# A nanobody against a Chlorobiaceae 4Fe-4S ferredoxin-type domain-containing protein

Target sequence: MPREEIPWFPVIKPELCNGCGDCKVLCKPGVFELGEPDPTGIHRPKLIVAHPMNCLVLCDRCVPICTSGAIVLPKKEDFEKYVEYLD

Starting nanobody, numbered sequentially along the chain: EVQLVESGGGLVQPGGSLRLSCAASGFTFDNNTMSWVRQAPGKGLEWVATIRRILHAADYVDSVKGRFTISRDNAKKSLYLQMNSLRAEDTAVYYCAKESSHYPYDYSRGQGTLVTVSS

The two are predicted to dock like this:
Amino acid sequence: MPREEIPWFPVIKPELCNGCGDCKVLCKPGVFELGEPDPTGIHRPKLIVAHPMNCLVLCDRCVPICTSGAIVLPKKEDFEKYVEYLD
Amino acid sequence: EVQLVESGGGLVQPGGSLRLSCAASGFTFDNNTMSWVRQAPGKGLEWVATIRRILHAADYVDSVKGRFTISRDNAKKSLYLQMNSLRAEDTAVYYCAKESSHYPYDYSRGQGTLVTVSS
Repeated sequence: MPREEIPWFPVIKPELCNGCGDCKVLCKPGVFELGEPDPTGIHRPKLIVAHPMNCLVLCDRCVPICTSGAIVLPKKEDFEKYVEYLD
Repeated sequence: EVQLVESGGGLVQPGGSLRLSCAASGFTFDNNTMSWVRQAPGKGLEWVATIRRILHAADYVDSVKGRFTISRDNAKKSLYLQMNSLRAEDTAVYYCAKESSHYPYDYSRGQGTLVTVSS
């Protein structure tokens, strides 16, 4: 089954993201990148999900590293039908 | 009680180099992501670079990539910015900044150090 047919990837709530970038550092597949410059110039850029299809199916490591709670993933129970493809 | 003191600014010709330093105190330096921001004369603030606590991973604004290098020395509680191939548009007051990763969000920066790039 092609990876792009499996809708498993994080979503960032931008209002909760402070741009610390720990998710980008942790995620070896490279799901996250820097977003647009902060309009005030004071703050570092927030993170965006630039490459959602790089996310490993059922990987949720980015959630606990994001202490602000900005990262949301789908429910794992909705993805049990894909388990036989994930050795 | 957070103190950030920048130094190393000065007058330099285009193409030249400068190394900025920031001495930090009043917080646990090792646990904090650190940044440089700058303000050109008559303009707003611009984020320049960030160095993280995890692996000291760094990110830069596009206009300085390949020319500037951010680094840190946790033992000396110090942040650095190596600036090479300086251009007139790099003229600014440069600030060392601490921005919290957790609630309550907090932002601190020093008084700044002036970098002037002129013939």

All structures, and all gains, losses and ties in binding, were computed rather than measured.

## The CDR loops around target Cys20, Arg44 and Thr67

The first mutant carried R52G in CDR2, where the binder's Arg52 had hydrogen-bonded to the backbone of target Cys20 and rested against Cys20 and Gly21. Modelled with the target, it seemed a far weaker binder, so the starting design remained the incumbent. No reliable complex emerged. Glycine may have removed support while making the loop too flexible.

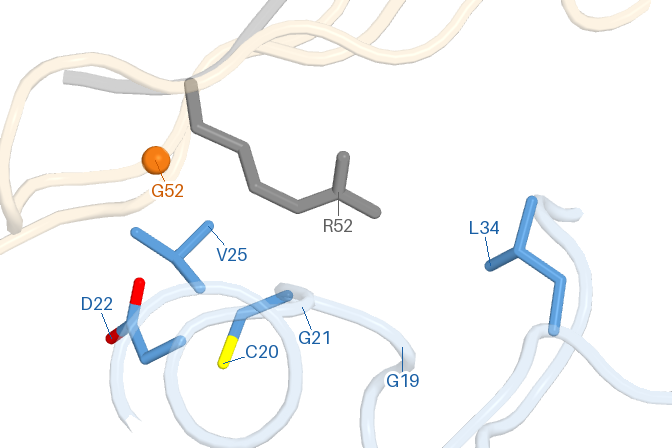
R52G beside target Cys20, Gly21 and Asp22, with the old side chain gray, the new one orange and target residues blue. Here and below, any dashes link polar atoms that lie close in one sampled model; only those that persist from model to model count as bonds in the text.

The next mutant combined R52G with A57S and S101G. Binder Ala57 had touched target Val25, and Ser101 in CDR3 had made a backbone hydrogen bond to target Asn18. In short, predicted binding was far worse. The complex was again uncertain, and since R52G alone had done the same, the other substitutions could not be judged.

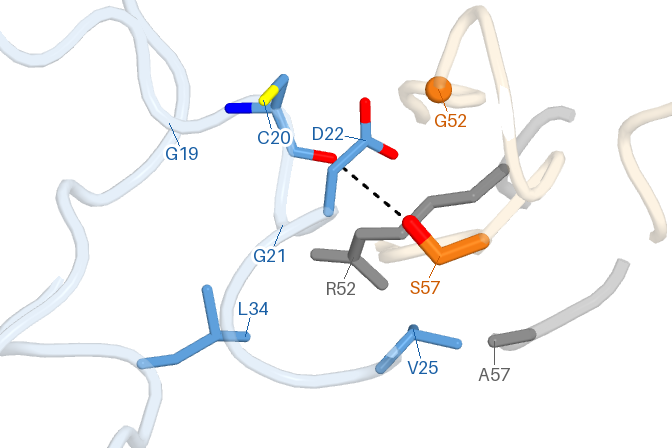
R52G and A57S near target Cys20, Gly21 and Val25.

T33D, Y103N and Y105H came together. Binder Thr33 in CDR1 had lain against target Arg44. In CDR3, Tyr103 had no lasting contact, while Tyr105 had touched target Asn18 and hydrogen-bonded to the Leu16 backbone. The computed verdict was an improvement, and this mutant became the incumbent. Asp33 formed a salt bridge with target Arg44, whereas Asn103 and His105 held no steady contact and binder Glu99 lost its hydrogen bonds to target His43 and Arg44. The charge pair was the likeliest benefit, although it was not tested alone.

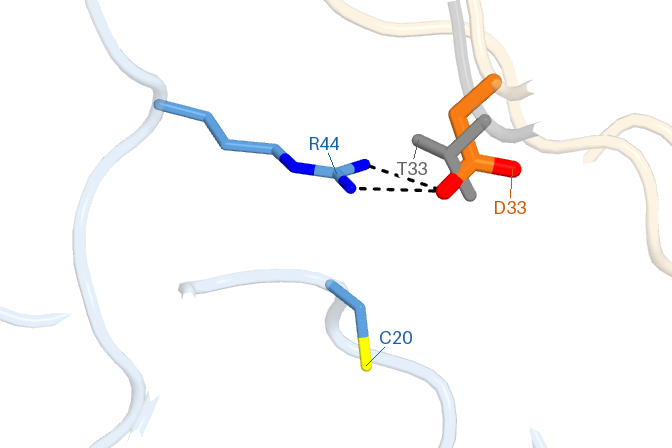
T33D with target Cys20 and Arg44.

D33R reversed the binder's charge in that salt bridge. Placed in the incumbent, it shifted predicted binding sharply downward. No dependable binding arrangement was found, plausibly because the new arginine repelled target Arg44 and crowded the site.

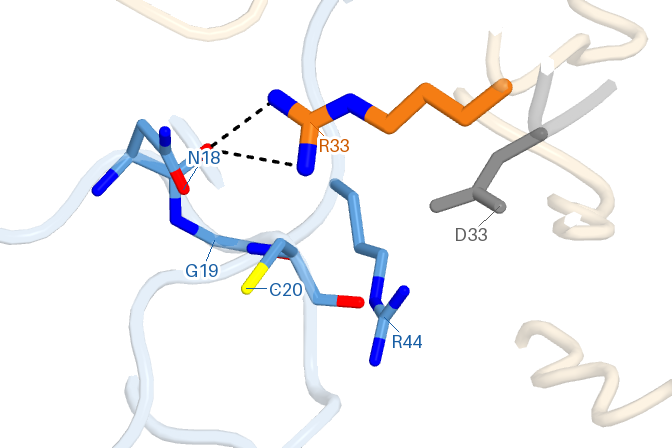
D33R among target Asn18, Cys20 and Arg44.

H102L replaced a CDR3 histidine that had touched and hydrogen-bonded to target Thr67. With leucine introduced, binding was expected to stay about the same, and the incumbent was kept. Leu102 only grazed target Asn18, Thr67 and Ser68, suggesting that the histidine's bond had contributed little.

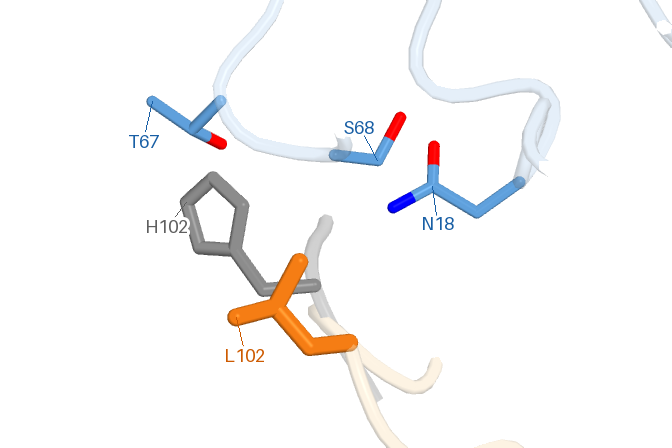
H102L near target Asn18, Thr67 and Ser68.

R52S changed the binder arginine that still bonded to the target's Cys20 backbone, touched Gly21 and Val25, and sat near the positive Arg44. Against the incumbent, this mutant was predicted to bind more tightly, and it was carried forward. Ser52 nestled against target Cys20 and hydrogen-bonded to Asp22. Binder Leu55 also engaged target Asp22, while binder Arg53 traded its salt bridge there for a hydrogen bond to target Thr67. Serine probably relieved charge repulsion while offering a hydroxyl and backbone restraint that glycine lacked.

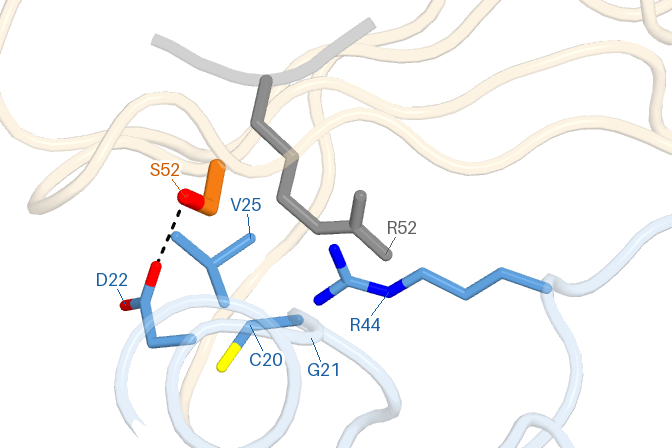
R52S with target Cys20, Asp22 and Arg44.

## The contacts with target His43 and Arg44

D33G, E99Y and Y107W altered the binder's salt bridge to target Arg44, its Glu99 contact with the same residue, and its Tyr107 contact with target His43. In the model, this mutant appeared to bind far more weakly. It had no trustworthy placement, perhaps because both acids near Arg44 were gone and bulkier rings had been added.

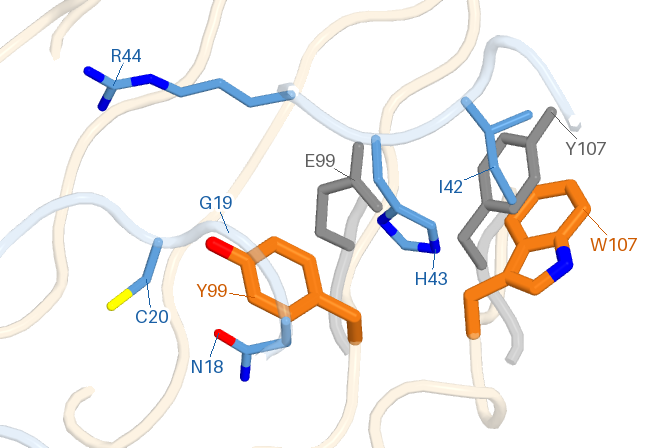
E99Y and Y107W near target Ile42, His43 and Arg44.

D33T, I54L and S101H followed. Binder Asp33 had paired with target Arg44, whereas Ile54 had only brushed target Asp22, Ile65 and Thr67, and Ser101 had skimmed target Asn18. The prediction came down to much worse binding. His101 reached target Asn18, His43 and Lys46, and Leu54 stayed peripheral, but Thr33 merely grazed target Cys20 and binder Glu99 left Arg44. The new contacts apparently could not replace the salt bridge.

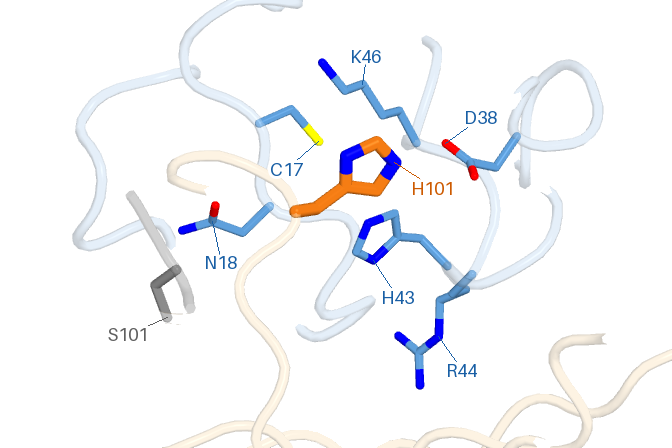
S101H near target Asn18, His43 and Lys46, with the old binder laid onto the new pose.

D33T was next joined by S52G and S101G, at binder positions that had met target Arg44, Cys20 and Asp22, and, faintly, Asn18. Computed binding fell far below the incumbent's. Thr33 lay against target Cys20, and both glycines made only glancing contacts. Binder Asp59 picked up a salt bridge to target Arg44, which seemingly did not make up for the losses.

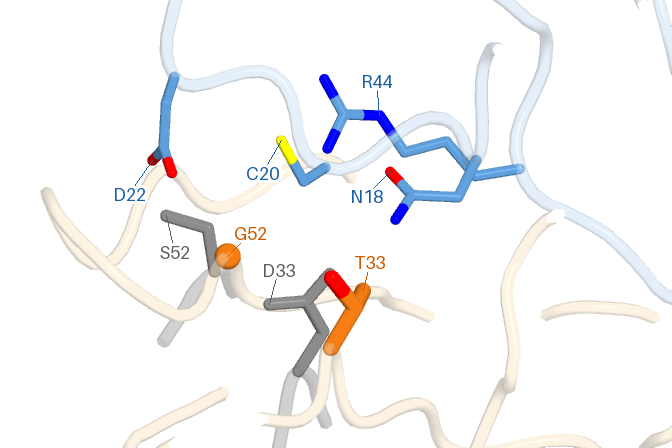
D33T and S52G with target Cys20, Asp22 and Arg44.

## CDR2 and the patch around target Val25

Another mutant carried L55R, E99D and P104S. Binder Leu55 had made a backbone hydrogen bond to target Asp22 and fitted against Asp22, Val25, Leu26 and Ile65. Glu99 had touched target Arg44, and Pro104 had brushed target His43. Together, the substitutions moved predicted binding in the unfavorable direction. Arg55 retained contact only with target Asp22 and Ile65, while Asp99 hydrogen-bonded to target His43 and Arg44. A charged side chain probably suited the largely nonpolar patch poorly, though its effect was not isolated.

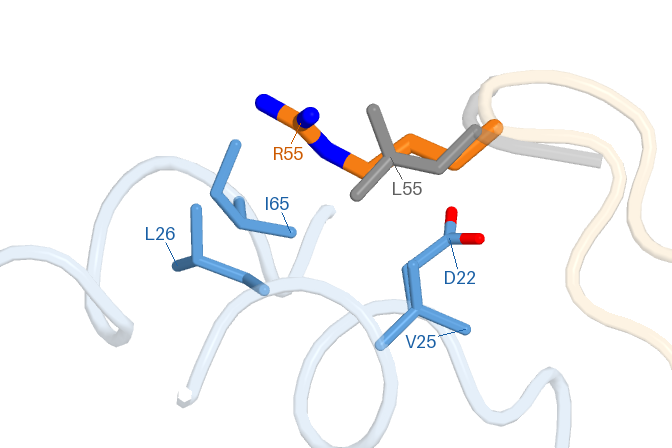
L55R with target Asp22, Val25, Leu26 and Ile65.

L55H, A57Y and Y107K replaced the same leucine, the alanine against target Gly21 and Val25, and the tyrosine against target His43. With these introduced, binding was expected to weaken greatly. His55 and Lys107 found no stable partners, Tyr57 touched only target Val25, and binder Ser52 lost its hold on target Cys20 and Asp22. Lost nonpolar contact and added bulk may both have displaced CDR2.

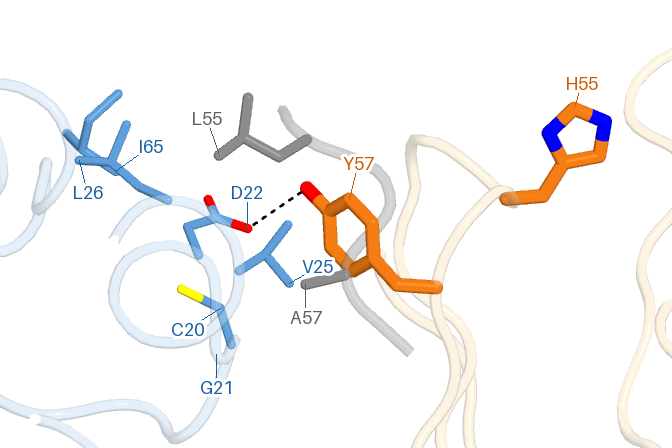
A57Y and L55H near target Gly21, Asp22 and Val25.

L55F changed only the leucine on that patch. Compared with the incumbent, the mutant was predicted to bind more weakly. Phe55 kept the backbone bond and the contacts with target Asp22, Leu26 and Ile65, but lost Val25. Shape therefore seemed to matter as well as hydrophobicity, with a flat ring fitting less well than leucine.

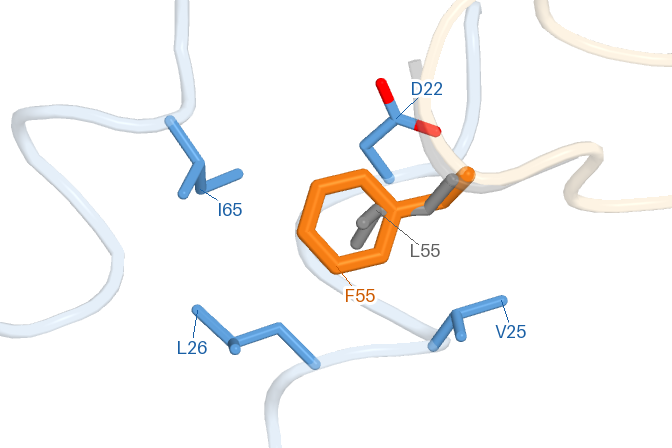
L55F beside target Val25, Leu26 and Ile65.

D33I, H56L and D59K were made together. Binder Asp33 had paired with target Arg44, His56 had grazed target Asp22, and Asp59 had formed a salt bridge with target Lys24 and touched Leu34. The modelled mutant looked a much weaker binder. No convincing complex formed, consistent with removing acids that had faced positive target residues.

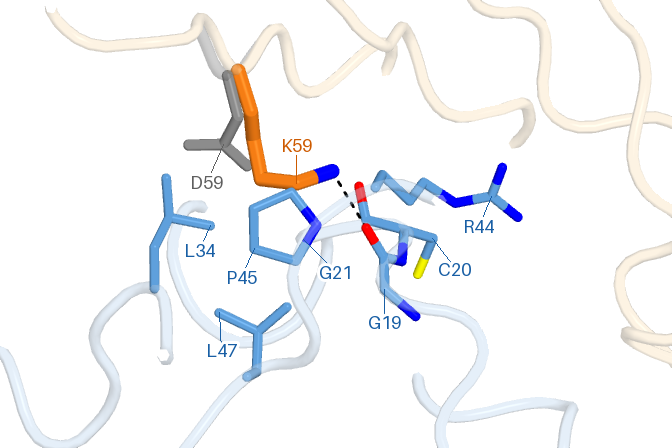
D59K near target Leu34, Arg44 and Pro45.

## CDR3 and its neighboring loops

S101H, P104T and Y107F all lay in CDR3. Ser101 had lightly touched target Asn18, Pro104 had skimmed target His43, and Tyr107 had rested on that histidine. The upshot was better predicted binding, making this mutant the incumbent. His101 made a backbone hydrogen bond to target Asn18. Thr104 made one to target His43 and lay against Asn18, Arg44 and Lys46. Phe107 met target Ile42, and binder His105 settled on His43. Removing proline may have let the loop fit more closely, but no single substitution could be credited.

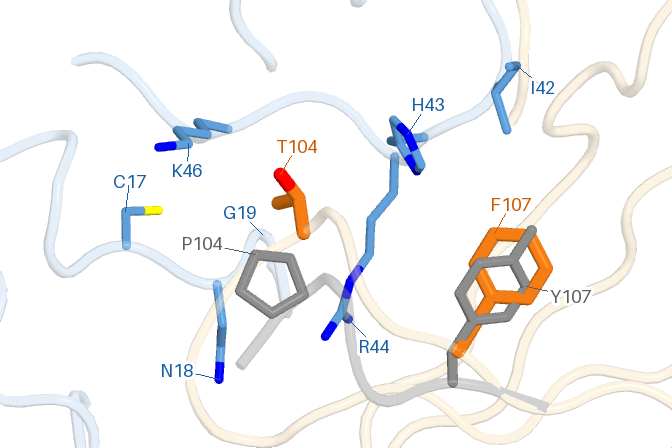
P104T and Y107F with target Asn18, Ile42, His43 and Arg44.

I54V, L55I and F107W exchanged nonpolar residues. Binder Ile54 had made only light contacts, Leu55 had covered the target's Val25 patch, and Phe107 had touched target Ile42. The computed result was a large drop from the incumbent. Val54 remained marginal and Trp107 kept Ile42, but Ile55 lost target Leu26 and Ile65. Isoleucine branches nearer the backbone and probably could not match leucine's reach.

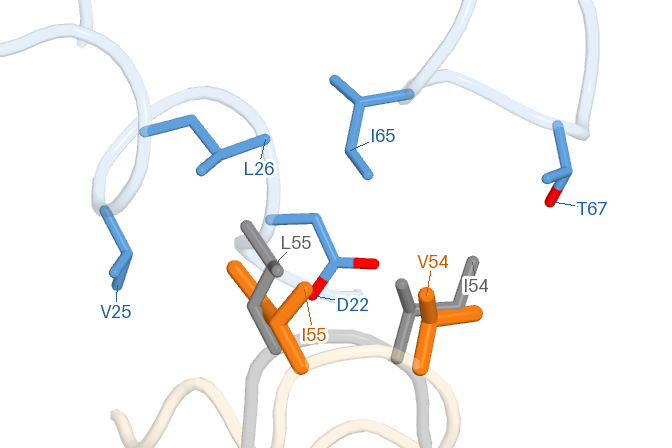
L55I and I54V near target Asp22, Val25, Leu26 and Ile65.

D33T, E99W and S100Y all affected partners of target Arg44, which now formed salt bridges with binder Asp33 and Glu99 and a backbone hydrogen bond with Ser100. Placed in the incumbent, they lowered predicted binding steeply. The model gave no reliable complex, plausibly because the acids were lost and large rings crowded the arginine.

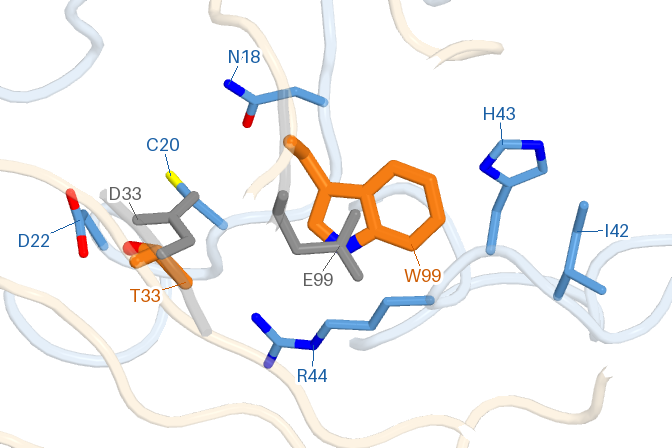
D33T and E99W near target Cys20, His43 and Arg44.

E99Q neutralized one of those binder acids while preserving its size. With this substitution, binding was expected to weaken. Gln99 still lay against target Arg44 but made no salt bridge, and binder His105 gained a hydrogen bond to target His43. This suggested that the charge at position 99 was itself useful.

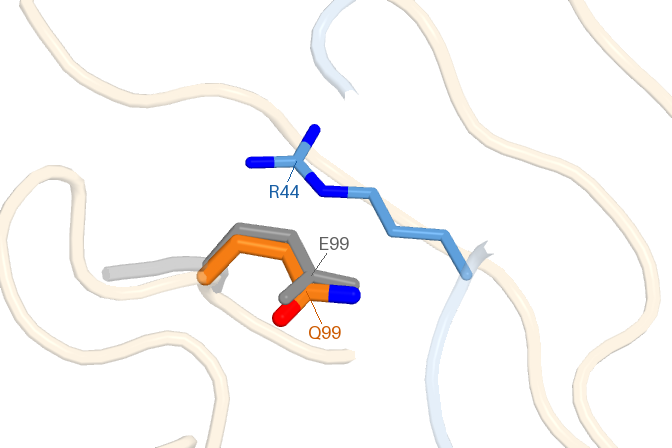
E99Q beside target Arg44.

D33Y, N103Y and T104I replaced the binder aspartate paired with target Arg44, an asparagine that had grazed target Asn18 and Arg44, and the threonine bonded to target His43. Set against the incumbent, this mutant was predicted to bind far more weakly. The binder shifted position, with Tyr33 touching target Cys20 and bonding to the Asn18 backbone, while Tyr103 and Ile104 had no lasting contacts. Losing the anchors around Arg44 may have driven the shift, which also broke CDR2 hydrogen bonds.

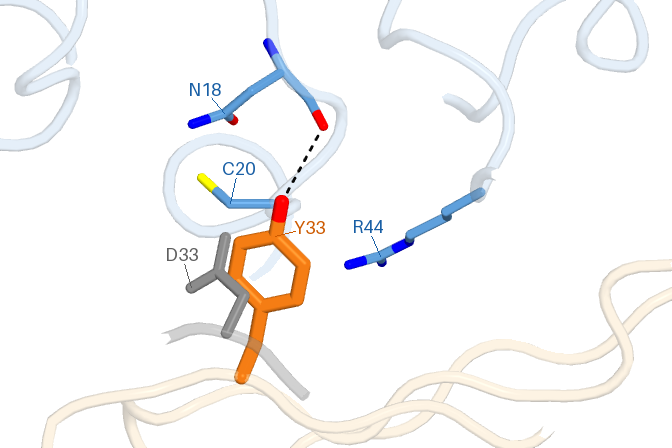
D33Y with target Asn18, Cys20 and Arg44.

R53N, L55I and H56D lay in CDR2. Arg53 had hydrogen-bonded to target Thr67, Leu55 had filled the nonpolar patch, and His56 had brushed target Asp22. Modelled in complex, the mutant seemed a far weaker binder. Asn53 and Asp56 made no steady contact, and Ile55 again reached only target Asp22 and Val25. Incomplete coverage of the patch was a likely contributor, though L55I was never tested alone.

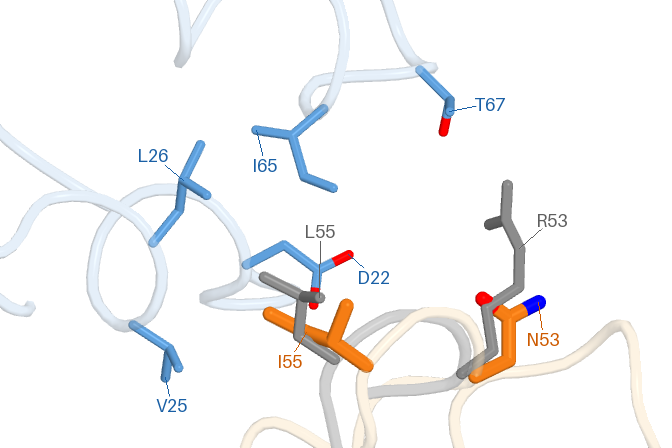
L55I and R53N near target Asp22, Val25 and Thr67.

## The whole interface

The best design carried T33D, R52S, S101H, Y103N, P104T, Y105H and Y107F, and was predicted to bind far better than the start, with a confidently modelled interface.

Final sequence: EVQLVESGGGLVQPGGSLRLSCAASGFTFDNNDMSWVRQAPGKGLEWVATISRILHAADYVDSVKGRFTISRDNAKKSLYLQMNSLRAEDTAVYYCAKESHHNTHDFSRGQGTLVTVSS

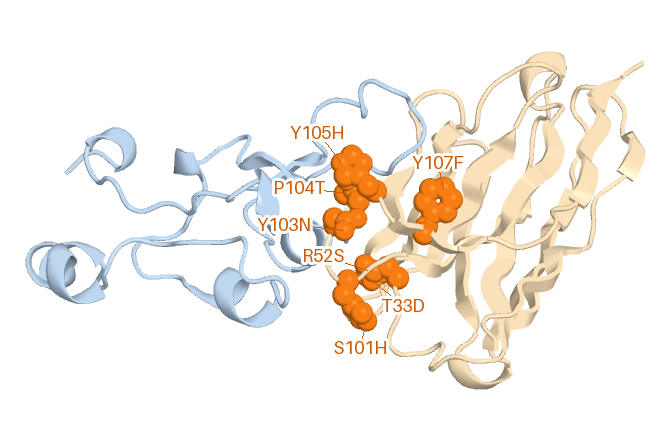
The final complex, with the target pale blue, the binder pale orange and side chains that differ from the start as orange spheres.

The predictions favored acids around target Arg44, supplied by binder Asp33 and Glu99. Every mutant that gave up Asp33 fared far worse, although most carried other substitutions too. In CDR2, they favored a small hydrogen-bonding serine at position 52, facing target Asp22, and leucine at 55, spanning target Val25, Leu26 and Ile65. Binder Ala57, Arg53 and Asp59 supported this face, the last pairing with target Lys24, but none was varied alone.

In CDR3, the models favored His101, Thr104 and Phe107 as a set, providing backbone hydrogen bonds to target Asn18 and His43 and nonpolar contact with Ile42. Binder position 102 tolerated leucine. Framework Leu45 and Trp47 lay along the target's Gly41 to Pro45 loop and went untested.

The predictions argued against positive charge near target Arg44, glycine at binder position 52, and charged, aromatic or beta-branched replacements for Leu55. On the less direct evidence of combined substitutions, they also disfavored large aromatic rings at binder positions 33 and 99.